# Reading the interface between a minibinder and a MerR-type domain

The target was an HTH MerR-type domain-containing protein from Actinomycetes: MTAGLRPGEVAAAAGVNPQTLRYYERRGLVTEPARTNGGHRLYPPQTVTLLRVIKTAQRLGFTLDEVADLLEAATHRHGRRRHASPGLRARAEAKLGEVEQKIAELCVIRDTLREAVTAGCDDLVACAASPACPLPFEGLAVRPAQATGGCCAGGDTPC

The starting design was a 92-residue minibinder: MRLDEILSLSLDEAREYFAEIEELARANGRTDIAERMAEIIRRNDAPVDIFNDIVEYAARHGPREARQLAREARNDEEWEAVFDKFVEALAQ

Backbone model:
């Protein structure tokens, strides 16, 4: 009764380098697999799902350390009943705040570029000499935290 | 490069870090390597995958010293050494 997957099959199915699977095993993110009579590793099919969860979390901006904490909380630590682990929720809230700040900054850049395009700024030097050019050659990169968020806040949570 | 440090990077931060290697290769006339690094950085969704694919490239196509280290590498520190020798060679 061999319902397991070989390392190459797991890696291919999850779209990771085979050494990455071994790295996650050494780090304890992936449980050490059973072995065949010939000594070959066999992973349960759920290992592919776990690798996809790790990849998804990293695409969302979590570090591997943060992912490890999330996965550990899901397995219930001894002596610590996880009441939705306030630390895990707080980390997700912090990540959301970082993303919202990035969105706000990008919206300022987008709006400035849109104004430059609309104004027909085709020669950067000529534009810099013109009071009509919307490019603020000073102070472009930063806006207050409460920048007019209508471009982002009013519908910027596409979830 | 230390693998421990990669654990604390977001994917975006890791891509920025590894992009410095692409830029180094390009600045030193190794356009073939730079294009390969760019592909590796773009196609991978995990920082550890980027590291491992670069090391795999170095093991096959890197300088002799990196290739020799890769044949015997078994732990994180030894894989880091392969990576470091590969990057050192790009500065030539």
């Amino acid at each position: 009764m061999t319902a397991g997957l070989r390392p190459g099959e797991v890696a291919a199915a999850a779209g990771v380098n085979p050494q990455t699977l071994r790295y996650y095993e050494r780090r304890g993110l992936v449980t050490e697999p059973a072995r065949t009579n010939g000594g070959h590793r066999l992973y349960p099919p759920q290992t592919v799902t776990l690798l996809r969860v790790i990849k998804t979390a990293q695409r969302l901006g979590f570090t591997l350390d943060e992912v490890a904490d999330l996965l550990e909380a899901a397995t219930h630590r001894h002596g610590r009943r996880r009441h939705a682990s306030p630390g895990l929720r707080a980390r997700a809230e912090a990540k959301l705040g970082e993303v919202e700040q990035k969105i706000a900054e990008l919206c300022v850049i987008r709006d400035t570029l849109r104004e430059a395009v609309t104004a027909g700024c085709d020669d950067l030097v000529a534009c810099a000499a013109s009071p009509a050019c919307p490019l603020p050659f000073e102070g472009l990169a930063v806006r207050p935290a409460q920048a007019t968020g209508g471009c982002c806040a009013g519908g910027d949570t596409p979830c | 490069m230390r693998l421990d440090e990669i654990l604390s990077l977001s994917l975006d931060e890791a891509r920025e870090y590894f992009a410095e290697i692409e830029e180094l290769a390009r600045a030193n006339g190794r356009t073939d390597i730079a294009e390969r690094m760019a592909e590796i950085i773009r196609r991978n969704d995990a920082p550890v995958d980027i590291f491992n694919d670069i090391v795999e490239y170095a093991a096959r196509h890197g300088p002799r010293e990196a290739r020799q280290l890769a044949r015997e590498a078994r732990n994180d520190e030894e894989w880091e050494a392969v990576f470091d020798k590969f990057v050192e060679a790009l500065a030539q």

The site lay mostly on the target's helices, taking in Gln19, Thr20, Tyr23, Tyr24, Arg26, Arg27, Gln58, Arg59, Leu64 and Asp65, along with loop residues such as Val16 and Asn17. The binder's helix 4 faced target Asn17 and Thr20, while its helix 1 reached toward target Tyr23 and Leu64.

All structures and binding outcomes here were computed, not measured. Each round made several replacements in the incumbent, the best design up to that point.

## Helix 4 and its surroundings

Round 1 combined D45S, A46N and D49N, and predicted binding was far worse than the starting design's. Binder Asp45 had rested against target Arg59, while binder Asp49 had hydrogen-bonded to target Thr20 and the backbone of Asn17. The variant could not be placed reliably. Removing these acidic groups may have cost it, though the replacements could not be judged separately.

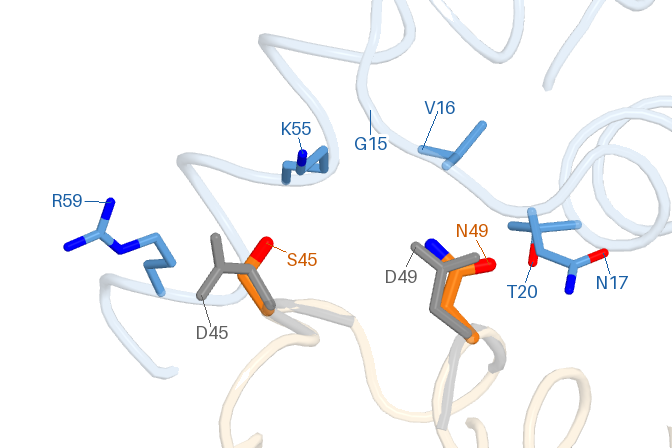
D49N and D45S laid onto the earlier design's pose, with old side chains gray, new ones orange, and target residues including Asn17, Thr20 and Arg59 blue. Here and below, any dashes link polar atoms that lie close in one sampled model; the text counts only contacts that most of the models share.

Round 2 brought S8L and N52F, and predicted affinity was higher. Binder Phe52 gave up asparagine's hydrogen bond to target Thr20 but lay across Asn17, Gln19, Thr20 and Tyr23, a surface that plausibly suited a broad ring. Binder Leu8 settled against target Asp65, and binder Trp79 met target Gln19, although the salt bridge from binder Asp12 to target Lys102 disappeared. This variant became the incumbent.

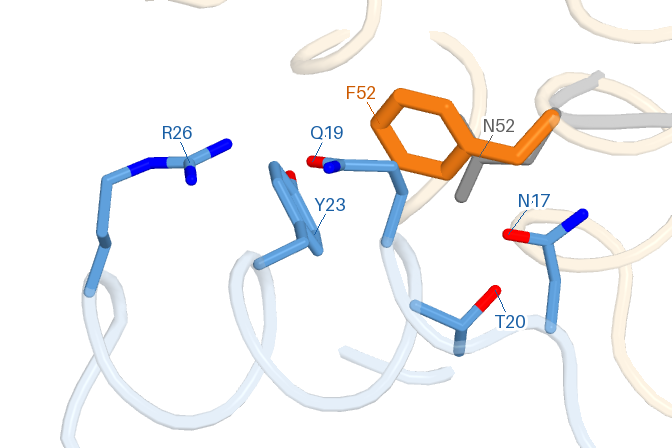
N52F beside target Asn17, Gln19, Thr20 and Tyr23.

Once round 3 made L8P, D49E and E56K, the binder was expected to grip far more loosely. Binder Pro8 only grazed the target, and binder Lys56 lost glutamate's hydrogen bond to target Asn17. Binder Glu49 kept the aspartate's contacts and added a bond to that same asparagine. Proline may also have disturbed the end of helix 1.

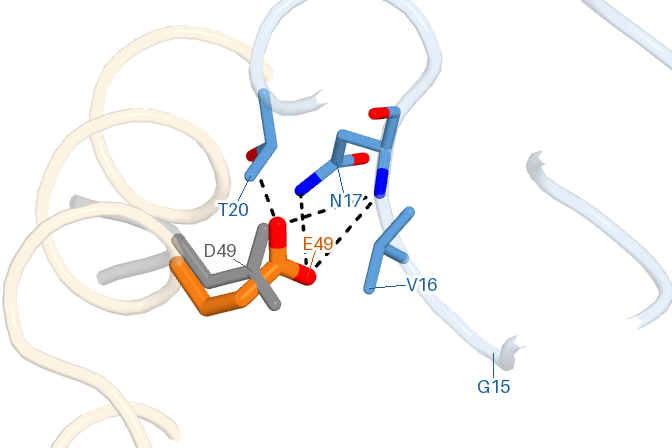
D49E near target Val16, Asn17 and Thr20.

With L3Q and P47L in round 4, the binder was predicted to bind much less readily. Binder Leu3 had leaned on target Tyr23, while binder Pro47 had hardly reached target Gln58. No dependable pose emerged. Glutamine may have weakened a hydrophobic contact, or losing proline may have unsettled the start of helix 4.

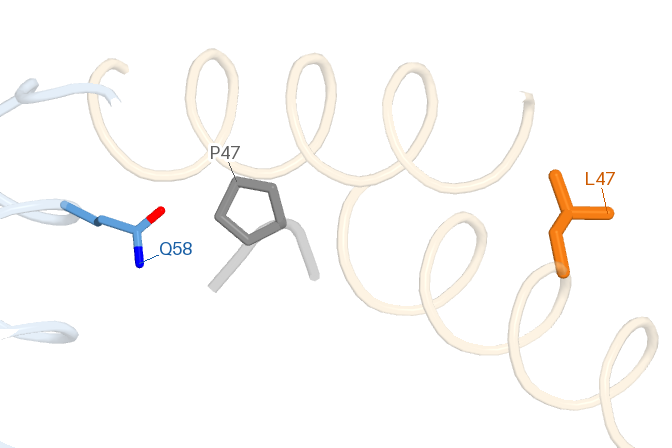
P47L laid onto the earlier design's pose, near target Gln58.

Round 5's L8S, A46M and F52N appeared highly detrimental to modelled binding. Binder Met46 found new packing on target Val16, Tyr24, Ile54 and Lys55, and binder Asp45 also reached that lysine. But the other replacements undid round 2, removing the binder's contacts from position 52 to target Tyr23 and from Trp79 to target Gln19. The new packing evidently did not compensate.

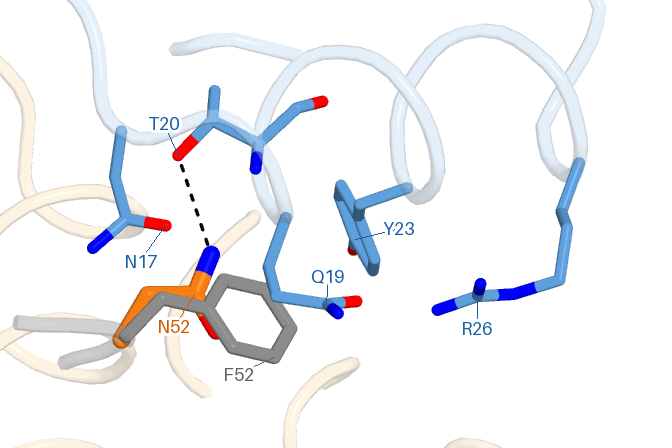
F52N beside target Asn17, Gln19, Thr20 and Tyr23.

## Helix 1 and the loop before helix 4

Round 6 set L7Q and D53N against the incumbent, and predicted binding was judged better. Binder Gln7 kept the backbone hydrogen bonds to target Leu64 and Asp65 and added bonds to Tyr23 and Arg27, suggesting that an amide suited this partly polar spot. Binder Asn53 bonded to target Asn17 as aspartate had. Binder Val48 lost its packing on target Thr20 and Tyr24. Both replacements were carried forward.

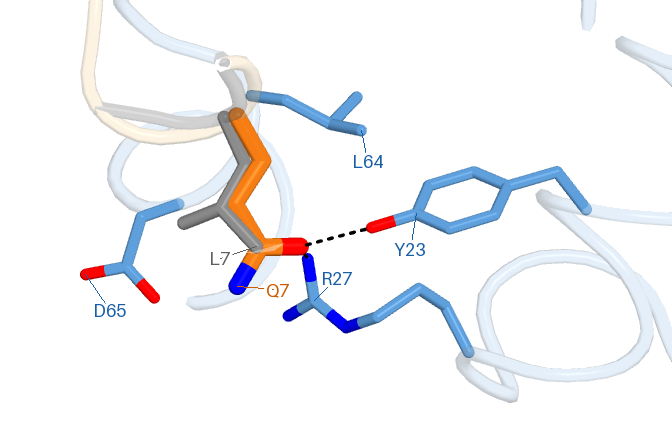
L7Q among target Tyr23, Arg27, Leu64 and Asp65.

In round 7, the L8G, A46G and I54L variant had higher predicted affinity and became the incumbent. Neither glycine made much contact, and binder position 54 had no lasting contact before or after. However, binder Gln7 traded packing on target Arg27 for another hydrogen bond to Asp65, and binder Val48 regained target Tyr24. The glycines may have let their neighbours settle, and Leu8's packing was evidently dispensable.

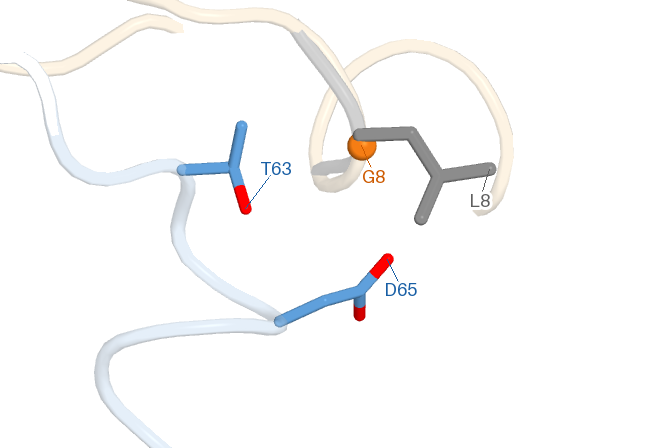
L8G near target Thr63 and Asp65.

Once round 8 introduced D45Q and N53H, the modelled grip was looser. Binder Gln45 packed against target Lys55 and Arg59 but, being neutral, lost aspartate's salt bridge to the arginine. Binder His53 still touched target Asn17 without hydrogen-bonding to it. Either polar loss could have explained the decline.

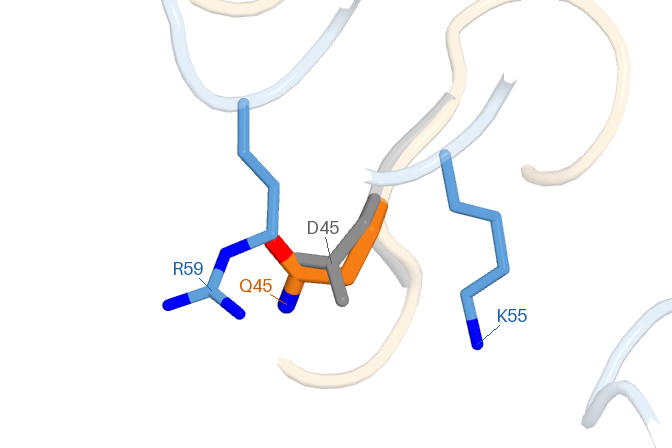
D45Q beside target Lys55 and Arg59.

## The face of helix 4

Carrying D49H and F52S in round 9, the binder was predicted to bind far less readily. The replacements removed the carboxylate that had bonded to target Asn17 and Thr20, together with the ring that had covered Gln19 and Tyr23. The complex had no trustworthy arrangement, perhaps because neighbouring supports went at once.

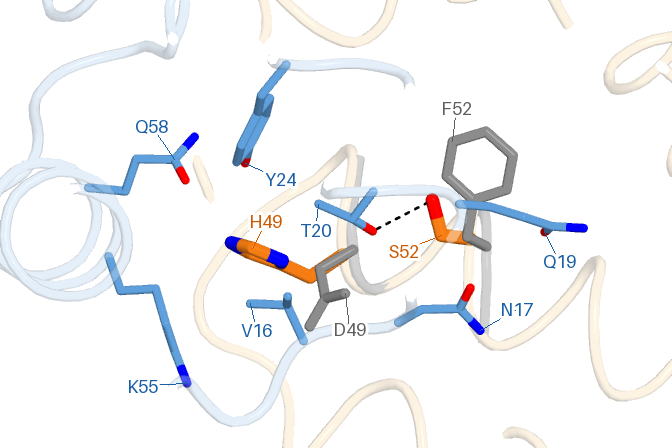
F52S and D49H with target residues including Asn17, Gln19 and Thr20.

Round 10's P47W and D49S appeared very harmful to computed binding, and the binder's position was left uncertain. Binder Ser49 was probably too short to reproduce aspartate's bonds to target Asn17 and Thr20. Tryptophan also added considerable bulk where binder Pro47 had only brushed target Gln58.

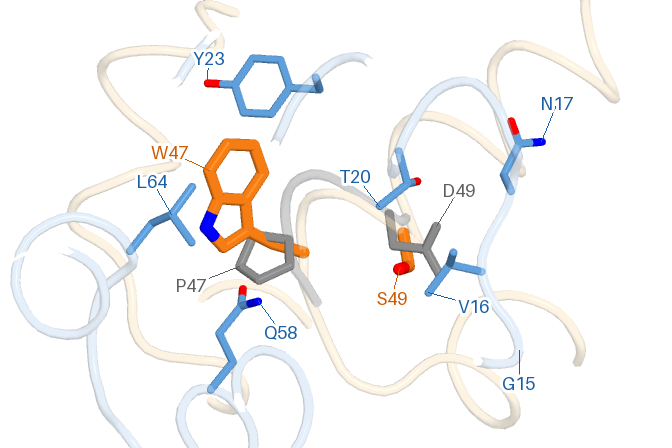
D49S and P47W with target residues including Asn17, Thr20 and Gln58.

Round 11 paired L11W with F52D, and predicted binding was judged far worse. In the incumbent, binder Leu11 lay against target Arg59 and binder Phe52 reached target Tyr23. The variant gave no convincing pose. A small, charged aspartate seemed a poor substitute for the ring, though the larger tryptophan may have contributed.

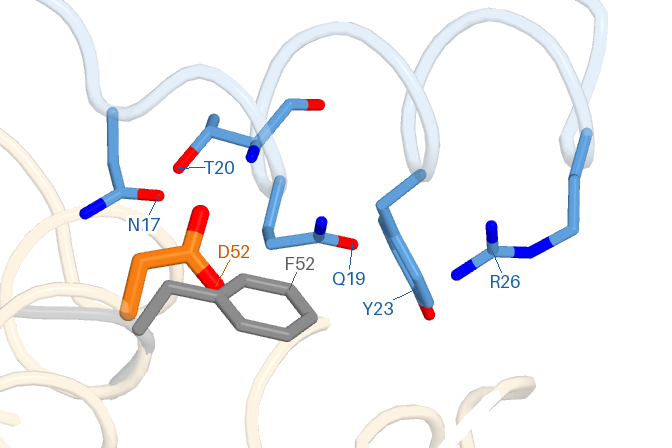
F52D laid onto the earlier design's pose, near target Gln19, Thr20 and Tyr23.

For D45E and V48I in round 12, predicted affinity was similar to the incumbent's. Binder Glu45 preserved the salt bridge to target Arg59 and also touched Lys55, while binder Ile48 packed on target Tyr23 and Tyr24 just as valine had. Keeping the chemistry apparently made the extra size tolerable. The incumbent stayed.

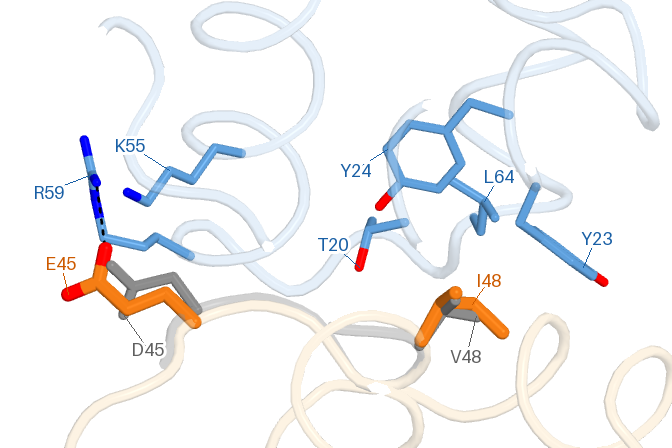
V48I and D45E with target Tyr23, Tyr24, Lys55 and Arg59.

After L9I and F52H in round 13, the binder was expected to hold on far more loosely, and it could not be positioned with confidence. Binder Leu9 had scarcely touched target Thr63, so suspicion fell mainly on binder His52. Its smaller, more polar ring may have covered the surface around target Tyr23 poorly.

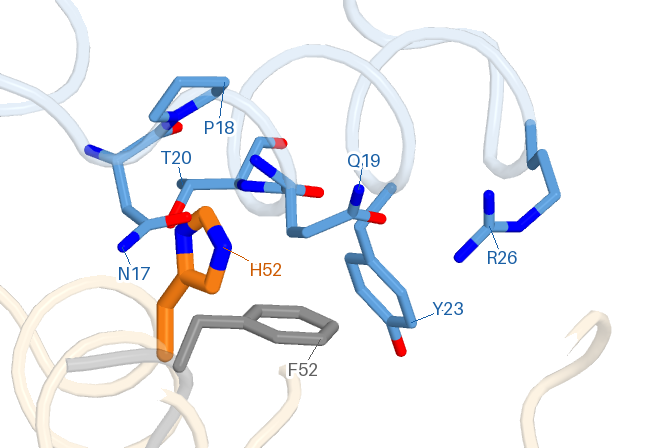
F52H laid onto the earlier design's pose, near target Asn17, Gln19 and Tyr23.

## Around the target's Thr20, Tyr23 and Arg59

With L3Y, L11A and F52L in round 14, the binder was modelled as binding much less readily. Binder Tyr3 still met target Tyr23, but binder Ala11 no longer packed on target Arg59. Binder Leu52 kept target Gln19 and Thr20 while losing Asn17 and Tyr23, suggesting that hydrophobicity alone was not enough.

Elsewhere, binder Gln7 swapped its extra bond to target Asp65 for packing on Arg27, and binder Val48 and Trp79 lost target Tyr24 and Gln19, respectively. A new salt bridge from binder Asp45 to target Lys55 did not make up the difference.

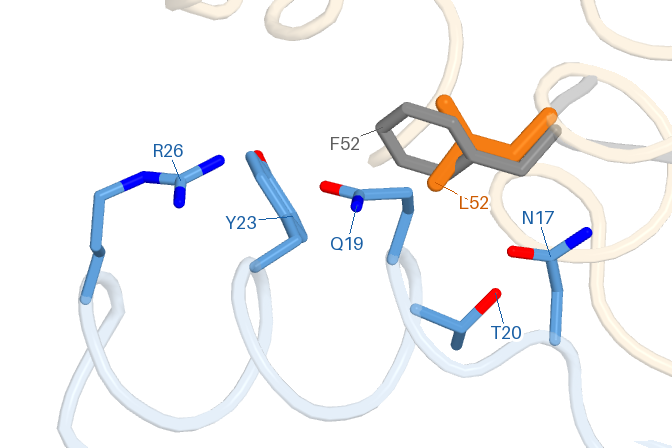
F52L beside target Asn17, Gln19, Thr20 and Tyr23.

Round 15's V48M and F52E appeared strongly detrimental to predicted binding, with no credible pose. Binder Val48 had sat against target Tyr23 and Tyr24, where a longer, unbranched methionine may have fitted badly. Glutamate also put a charge where binder Phe52 had offered a flat, nonpolar face.

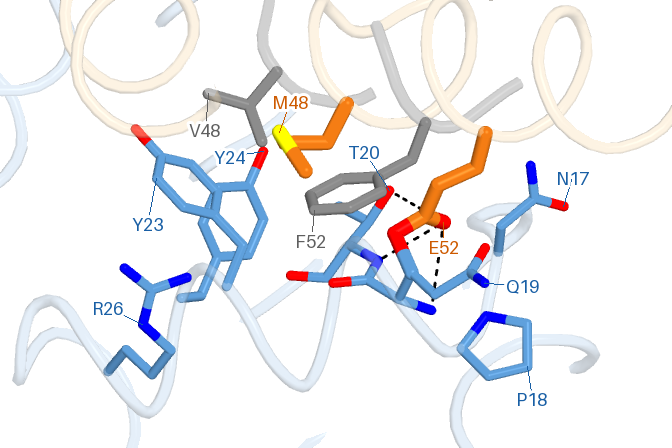
F52E and V48M with target residues including Gln19, Tyr23 and Tyr24.

Round 16 tested D45T and D49F, and modelled binding was judged far worse. The new contacts could not be read reliably. Chemically, though, binder Thr45 could not keep the salt bridge to target Arg59, and the side chain of binder Phe49 could not supply aspartate's hydrogen bonds to target Asn17 and Thr20.

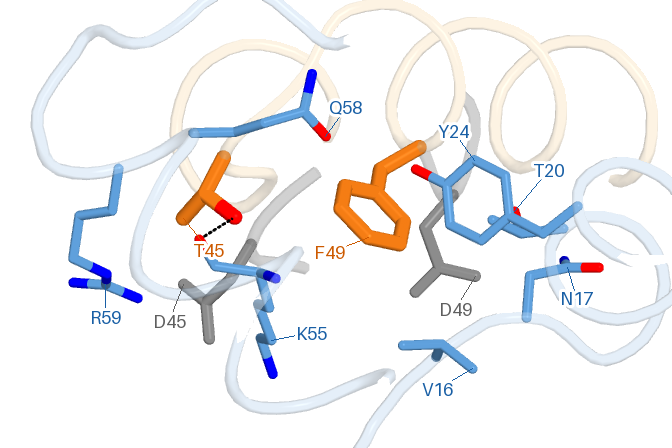
D49F and D45T with target residues including Asn17, Thr20 and Arg59.

In round 17, the L11F and D49E variant had lower predicted affinity. Binder Phe11 lost leucine's packing on target Arg59 and only skimmed Gln58. Binder Glu49 kept the hydrogen bonds to target Thr20 and the Asn17 backbone, but its packing shifted from Thr20 to Asn17. Either change could have been responsible.

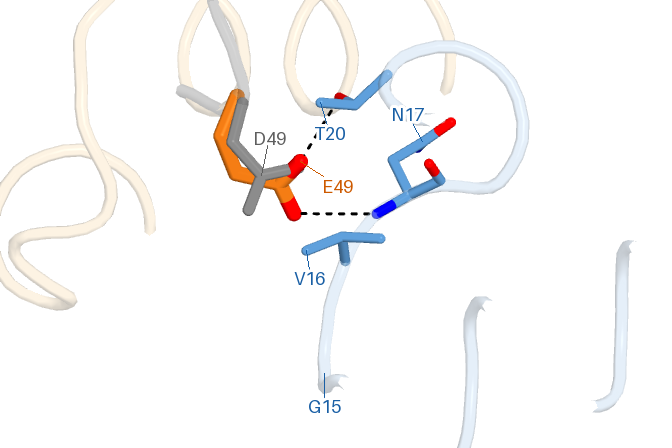
D49E near target Val16, Asn17 and Thr20.

## What this target wants

The best design overall came from round 7 and carried L7Q, S8G, A46G, N52F, D53N and I54L. Its modelled interface was confident, and its predicted binding was far better than the starting design's.

Its sequence was: MRLDEIQGLSLDEAREYFAEIEELARANGRTDIAERMAEIIRRNDGPVDIFFNLVEYAARHGPREARQLAREARNDEEWEAVFDKFVEALAQ

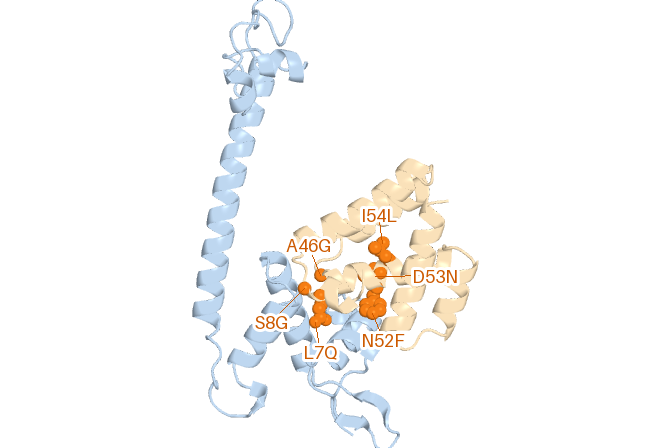
The whole final complex, with the target pale blue, the binder pale orange and side chains that differ from the start as orange spheres.

Because replacements always came in groups, each preference is an inference. Above all, the predictions favored the binder's helix 4 presenting Phe52 across target Asn17, Gln19, Thr20 and Tyr23, with Asp49 hydrogen-bonding to Thr20 and the Asn17 backbone. Beside them, they favored valine or isoleucine at binder position 48 against the target's tyrosines, and hydrogen-bonding partners for target Asn17 at binder positions 53 and 56.

Around that centre, the predictions favored an acid at binder position 45 and leucine at 11, both facing target Arg59. In helix 1, they favored Leu3 against target Tyr23 and Gln7 bonding to Tyr23 and Asp65. Binder Asp76 paired with target Arg26 and Arg27, and binder Trp79 rested on target Gln19, though neither was varied. Binder positions 8 and 46 did well as glycine.

The predictions argued against smaller, polar or charged substitutes for binder Phe52, and against losing binder Pro47 or the negative charge at 45 or 49. Even glutamate at 49, which preserved the hydrogen bonds, appeared only in variants predicted to bind worse.